# Binder design against a Fibrobacter transposase/invertase

The target was a Fibrobacter transposase/invertase of the TIGR01784 family, possibly a single domain of it.

Target sequence: MSFYKTDTFIRNKYMTYEFDLHESREEGRKEAEAKALEEKKAMARGFRDDGFPLEAISKRTGFTVEEIKAL

Starting minibinder: HSKEERLEALYEKAEKLLKKLAKTAKKVRKKVKEVEKVEAKLEAAGNESPKLKKELAKLNKQLDKLVDKAFGYQKKIKATAKKIAKVSAEN

A model of the two together, with the target as the first chain:
């Protein structure tokens, strides 16, 4: 039996998101950049909350330690 | 394969990756505790022990590898989520 789960299946503590890319090239780029930033913030927050060292998250995300603390 | 069968396969893949990420995150937390214990021993020795400094460097290297692995799994989960969204949007 396939139970279709469309809206929240892949949410976890390291990310929360749904993807749709706009078909408009110009608006799609702006929204994609904003969405990518929010996804990166969610990832960093999840690893921080799961006890990962802030410097290790900083190295791999480009956020400063202070930015990660404030997420 | 039908849309539903493709989605089912993608959800299964995501589930397996999430389990791997959770297991790796547990190893990261355990390694952090090991690092903290050696840091405390080194501090108690006045930060002068070459043996403890060498052990700490080894543990930090192992910790870095585990963190890399966790980020790698997260990247794969993100790619799988993108595919699910794309397949879900097909008519």
């Amino acid at each position: 039996m396939s139970f279709y789960k469309t809206d929240t299946f892949i949410r976890n503590k390291y990310m929360t998101y749904e993807f749709d890319l706009h078909e408009s090239r110009e608006e799609g780029r702006k929204e994609a950049e904003a969405k990518a930033l929010e996804e990166k913030k969610a990832m960093a927050r999840g690893f921080r909350d799961d006890g990962f060292p802030l410097e290790a998250i900083s190295k791999r995300t480009g956020f400063t330690v202070e930015e990660i603390k404030a997420l | 394969h039908s849309k539903e069968e493709r989605l089912e396969a993608l959800y299964e893949k995501a589930e397996k990756l999430l389990k791997k990420l959770a297991k790796t995150a547990k190893k990261v937390r355990k390694k952090v505790k090991e690092v903290e214990k050696v840091e405390a021993k080194l501090e108690a020795a006045g930060n002068e022990s070459p043996k403890l400094k060498k052990e700490l460097a080894k543990l930090n290297k192992q910790l870095d590898k585990l963190v890399d692995k966790a980020f790698g799994y997260q990247k794969k989960i993100k790619a799988t989520a993108k595919k699910i969204a794309k397949v879900s949007a097909e008519n």

Every structure here was predicted, and every statement about binding was inferred from those models, not measured.

## Contacts with target Phe52 and Arg60

The first variant carried A25M in the binder's first helix, where Ala25 had rested against target Phe52. Predicted affinity decreased sharply, and the variant could not be placed reliably on the target. A long methionine probably needed more room than this close approach allowed.

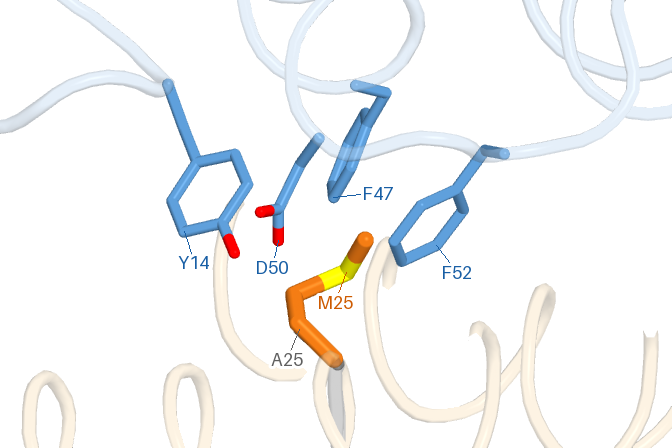
A25M laid onto the parent's pose near target Tyr14, Phe47, Asp50 and Phe52, with the old side chain gray, the new one orange and target residues blue. Only one of the repeated predictions is pictured each time, with dashes for its possible hydrogen bonds; the text follows the consensus of the predictions, so the two can differ.

In the second helix, D68N replaced an aspartate that formed a salt bridge with target Arg60. This variant scored far below the parent sequence, with no dependable binding geometry. Asparagine is nearly the same size as aspartate but neutral, so the loss of charge was the likely cause.

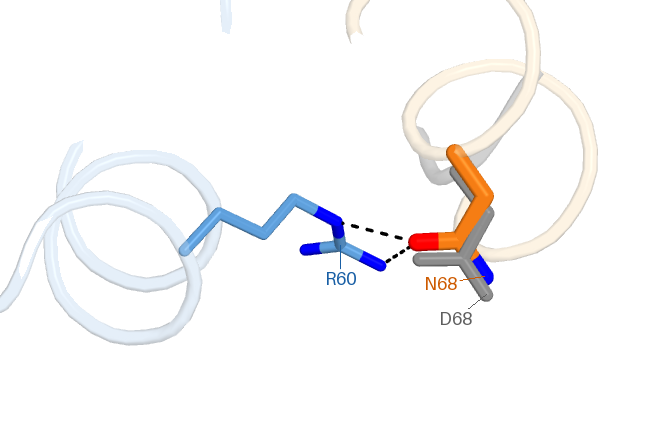
D68N beside target Arg60.

## The surface around target Met43 and Phe47

The next variant combined Y11K, Q74F and K78Q. Binder Tyr11 had grazed target Thr6 and Phe9, Gln74 had lain against Met43 and Phe47, and Lys78 had touched Tyr17 and formed a salt bridge with Glu39. Computed binding went up, and this became the parent sequence.

Phe74 kept the contacts with target Met43 and Phe47, Gln78 only brushed Glu39, and Lys11 had no lasting partner. The binder shifted, bringing its Leu18 onto target Ile10 and taking its Ala81 and Ala85 off target Phe19. An aromatic ring plausibly suited the nonpolar Met43 and Phe47 better than an amide had, but the three mutations could not be credited separately.

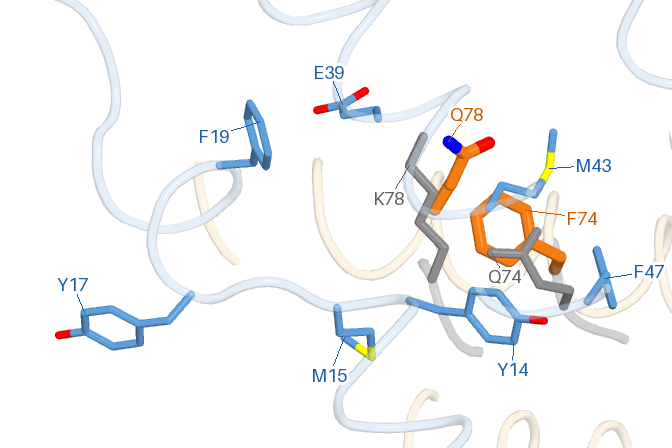
Q74F and K78Q among target Tyr14, Met15, Tyr17, Phe19, Glu39, Met43 and Phe47.

F71L altered a binder phenylalanine that sat among target Met43, Phe47, Arg60 and Thr61. Computed binding fell steeply, and the model settled on no trustworthy complex. Leucine is also hydrophobic, which suggested that the site needed the ring's size or flat shape as well.

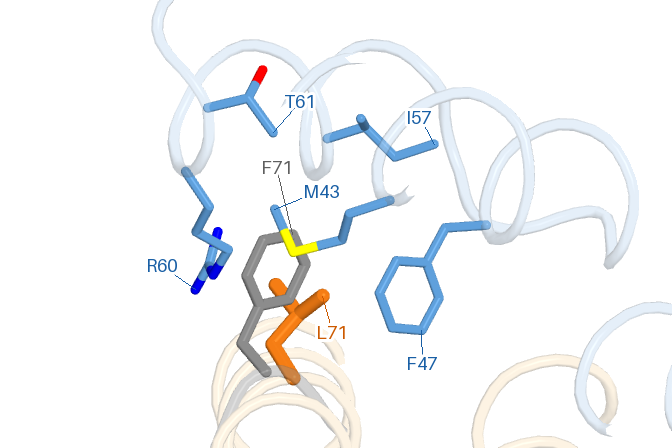
F71L with target Met43, Phe47, Ile57, Arg60 and Thr61.

F71G removed the same side chain altogether. The result was again a large decrease in predicted affinity, with the binder's position uncertain. Glycine would leave that target surface uncovered, and it also tends to destabilize helices.

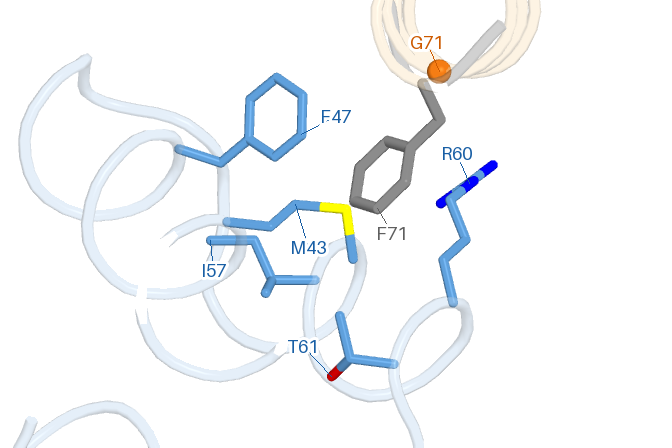
F71G laid onto the parent's pose, facing target Met43, Phe47, Ile57, Arg60 and Thr61.

## The faces of the two binder helices

A25I put a branched side chain in place of the binder alanine next to target Phe52. This mutation was expected to reduce affinity. Ile25 reached target Tyr14 and Asp50 as well as Phe52, the binder moved, and its Phe71 picked up target Ile57. As with methionine, the added bulk may have disturbed a close fit, a cost the extra contacts did not repay.

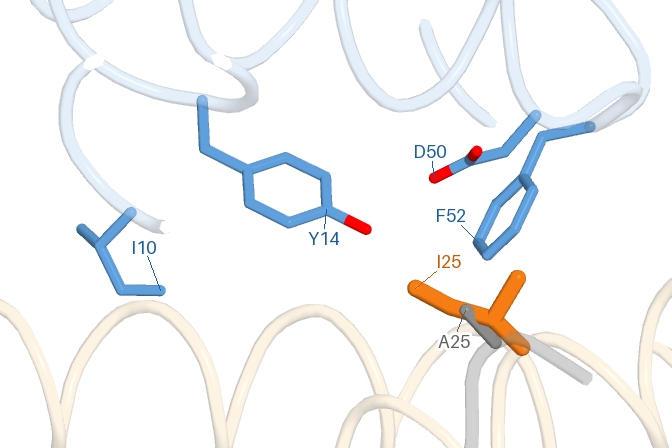
A25I near target Ile10, Tyr14, Asp50 and Phe52.

A22H, F71I and A81V came together. In the parent sequence, Ala22 touched target Phe3, Phe71 occupied its site by Met43 and Phe47, and Ala81 had no regular partner. The variant scored far lower and yielded no credible arrangement of the two chains. Losing the ring at 71 could have been enough, given the earlier results there, although the other mutations may have contributed.

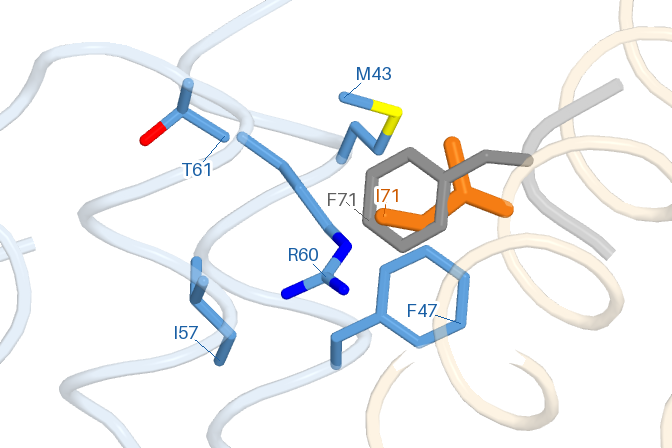
F71I with target Met43, Phe47, Ile57, Arg60 and Thr61.

R29W replaced a binder arginine that lay along target Asp50, forming a salt bridge with it and a hydrogen bond to its backbone. Predicted affinity decreased. Trp29 contacted target Phe3 instead. Elsewhere, binder Phe71 gained target Ile57, while binder Asp64 lost a salt bridge with target Lys59. The new aromatic contact apparently could not make up for the polar pairings given up.

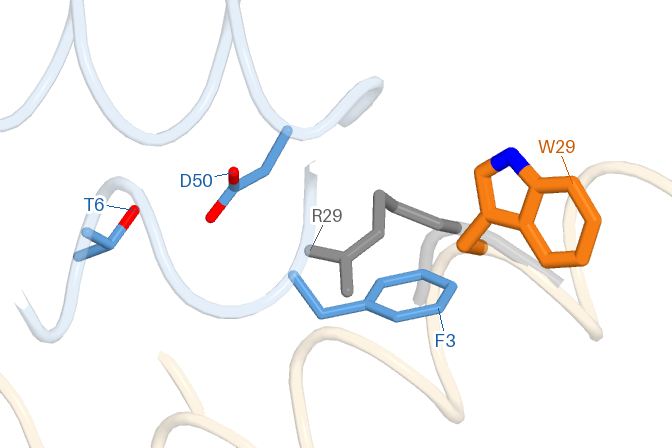
R29W near target Phe3, Thr6 and Asp50.

Another variant introduced E15D, L18Y and D64Y. Binder Glu15 had no persistent contact, Leu18 touched target Ile10, and Asp64 formed salt bridges with target Lys59 and Arg60, plus a backbone hydrogen bond to Arg60. Together the mutations were expected to reduce affinity greatly, and no reliable complex emerged. Removing an acid from beside two basic residues was a plausible cause, but crowding by Tyr18 could not be excluded.

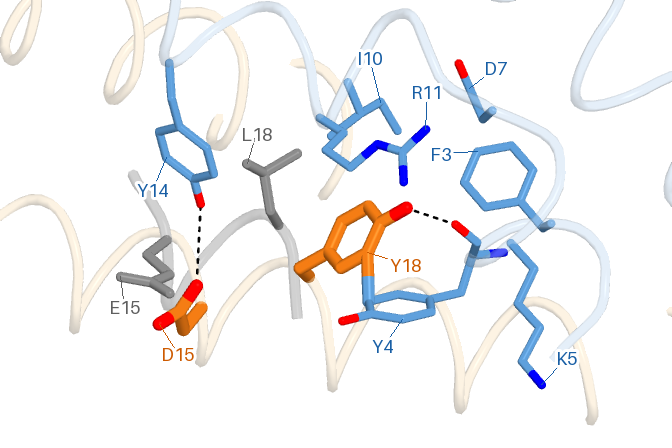
L18Y and E15D with target residues including Phe3, Asp7, Ile10, Arg11 and Tyr14.

D68E lengthened the binder's acidic partner for target Arg60 by one methylene group. Computed binding went down a long way. Glu68 made only glancing contact with Arg60, and the binder shifted, with its Asp64 losing both the Lys59 salt bridge and the backbone hydrogen bond to Arg60. Taken with D68N, this suggested that the position needed aspartate's short reach as well as its charge.

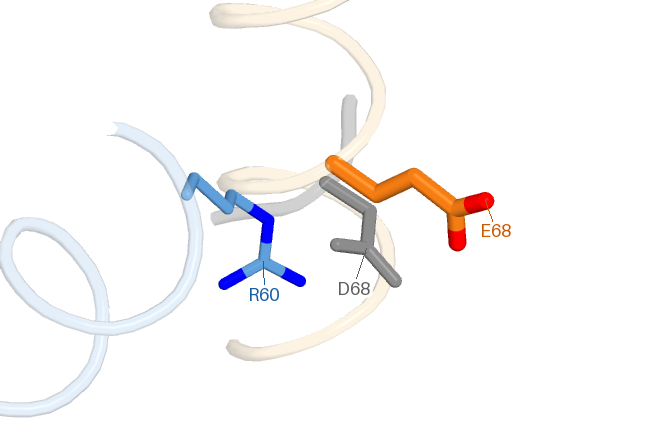
D68E beside target Arg60.

## The region around target Ile10, Tyr14 and Met15

L21F, I77L and A85E were tested as a set. Binder Leu21 had nestled against target Ile10 and Phe47, whereas Ile77 and Ala85 had no consistent contacts at this stage. The set scored far below the parent sequence.

Phe21 kept the leucine's partners and added target Thr6, Leu77 reached Ile10, and Glu85 lay against Tyr17 and hydrogen-bonded to it. Binder Phe71 also gained target Phe52, and binder Lys82 paired with target Glu39. These contacts did not explain the decline, and no single mutation could be blamed.

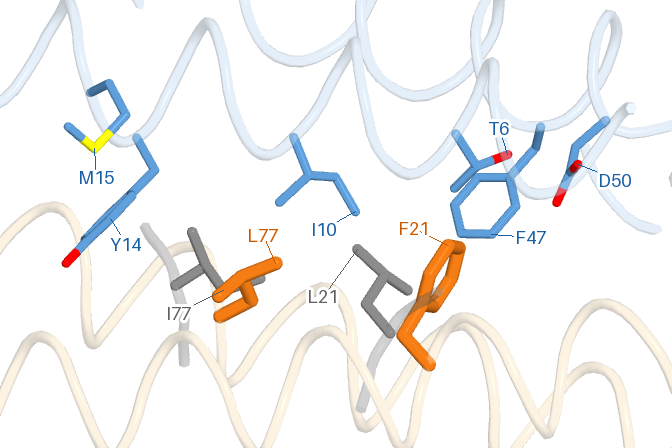
L21F and I77L near target Thr6, Ile10, Tyr14, Met15, Phe47 and Asp50.

F74Y added a hydroxyl to the binder ring that contacted target Met43 and Phe47. Predicted affinity increased, and the variant was carried forward as the parent sequence.

Tyr74 retained both contacts, extended to target Tyr14 and Met15, and formed a hydrogen bond to the Tyr14 backbone. The binder settled differently, with its Ala81 against target Met15 and its Lys82 in a salt bridge with target Glu39. Because the hydroxyl was the only chemical difference, it probably helped by tying the ring to a backbone group while preserving the hydrophobic fit.

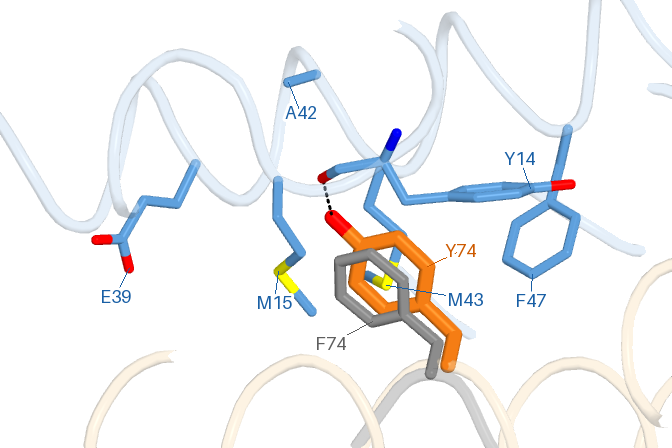
F74Y among target Tyr14, Met15, Glu39, Ala42, Met43 and Phe47.

The following variant contained E8K, L18F and Y74F. Binder Glu8 had no stable partner, Leu18 touched target Ile10, and Tyr74 made the contacts just described. Computed binding went down.

Lys8 found no partner either, and Phe18 spread across target Asp7, Ile10 and Arg11. Phe74 lacked the backbone hydrogen bond, and both it and binder Ala81 lost target Met15. Removing the hydroxyl likely accounted for at least part of the decrease, though the effects of the other two mutations remained unknown.

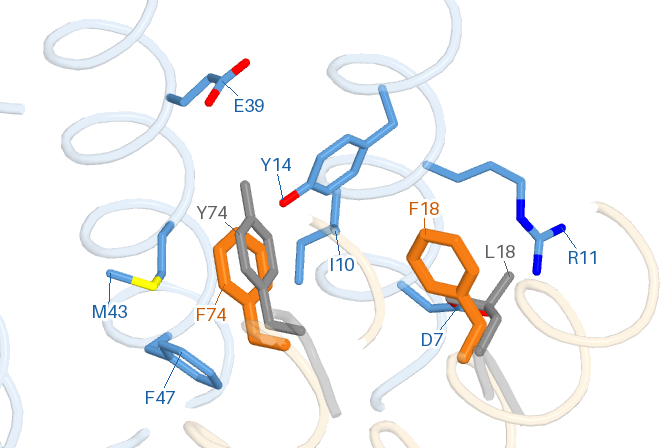
Y74F and L18F with target Asp7, Ile10, Arg11, Tyr14, Glu39, Met43 and Phe47.

## The site between target Met43, Ile57 and Arg60

F71M, Y74F and A85F were then combined. Binder Phe71 by now contacted target Met43, Phe47, Ile57, Arg60 and Thr61, Tyr74 held the target's Tyr14 backbone, and Ala85 skimmed His22 and Arg25. Predicted affinity dropped heavily, and the docking became uncertain. Altering both neighboring aromatic residues probably undermined the center of the interface, while the role of Phe85 was unresolved.

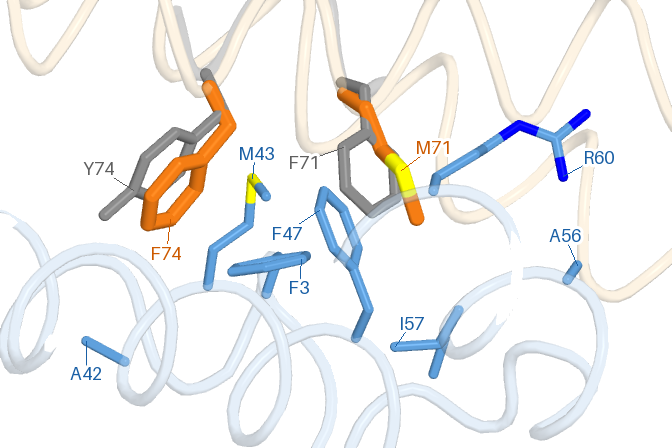
Y74F and F71M with target residues including Met43, Phe47, Ile57 and Arg60.

D64H, F71Y and I77V changed the binder's acid beside target Lys59 and Arg60, its central phenylalanine, and an isoleucine that now touched target Met15. This combination scored far below the parent sequence and had no well-defined bound position. A hydroxyl at 71 may have lacked room or a partner, but the missing negative charge at 64 or the shorter side chain at 77 could also have been responsible.

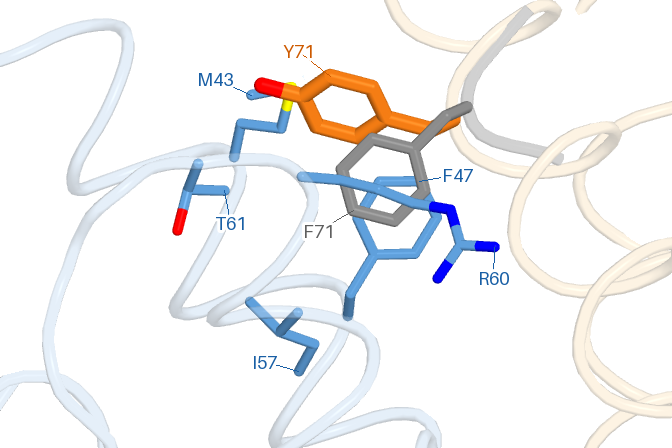
F71Y laid onto the parent's pose near target Met43, Phe47, Ile57, Arg60 and Thr61.

F71M was also tried alone, replacing the ring that spanned target Met43, Phe47, Ile57, Arg60 and Thr61. It was expected to reduce affinity by a wide margin.

Met71 still reached target Phe47, Ile57 and Arg60, but not Met43 or Thr61. As the binder shifted, its Leu21 lost target Tyr14, its Ala70 lost target Phe47, and its Tyr74 lost the backbone hydrogen bond. A flexible chain seemed unable to fill the site or hold the helices in position as the rigid ring had.

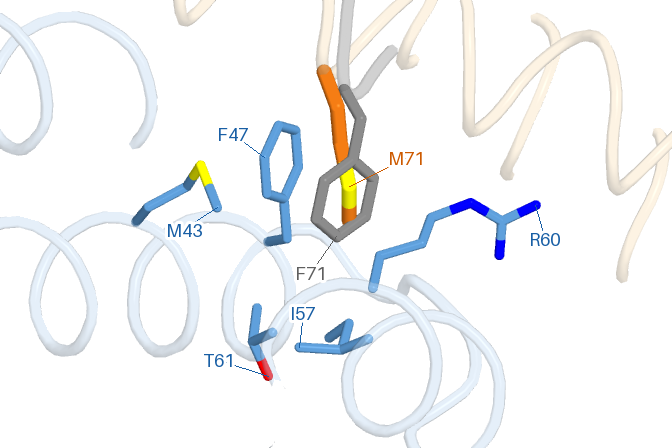
F71M with target Met43, Phe47, Ile57, Arg60 and Thr61.

## What the predictions favor for this target

The best design carried Y11K, Q74Y and K78Q. It scored far above the starting minibinder, and its interface was predicted with confidence.

Final sequence: HSKEERLEALKEKAEKLLKKLAKTAKKVRKKVKEVEKVEAKLEAAGNESPKLKKELAKLNKQLDKLVDKAFGYYKKIQATAKKIAKVSAEN

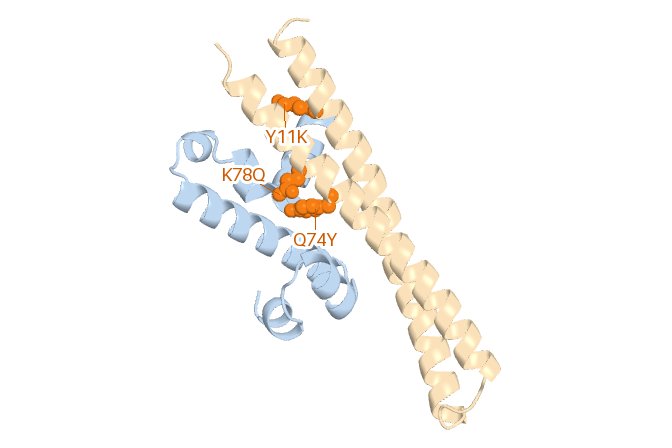
The final complex, with the target pale blue, the binder pale orange and side chains that differ from the start shown as orange spheres.

The predictions favored two aromatic binder residues over target Met43 and Phe47. Position 71 needed phenylalanine: leucine, glycine and methionine each greatly lowered computed binding, while isoleucine and tyrosine appeared only in combinations that scored poorly. At 74, tyrosine was preferred to phenylalanine, probably because it could also hydrogen-bond to the target's Tyr14 backbone.

Around this core, the models favored opposite charges with the right reach. Binder Asp68 paired with target Arg60 and tolerated neither asparagine nor glutamate. Binder Asp64 paired with Lys59 and Arg60, though it was never mutated alone. Arginine at 29, against target Asp50, was preferred to tryptophan. Binder Gln78 and Lys82 supplied polar contacts to target Glu39, whose separate value was untested.

The remaining contacts were mostly aliphatic. Binder Leu18 met target Ile10, and Leu21 met Tyr14 and Phe47. Binder Ala25, Val28, Val32, Val67 and Ala70 covered the region around target Phe52 and Pro53, while Ile77 and Ala81 lay against target Met15. The predictions argued for keeping position 25 small and against adding bulk merely to touch more of the target, since several variants gained contacts while their computed binding went down.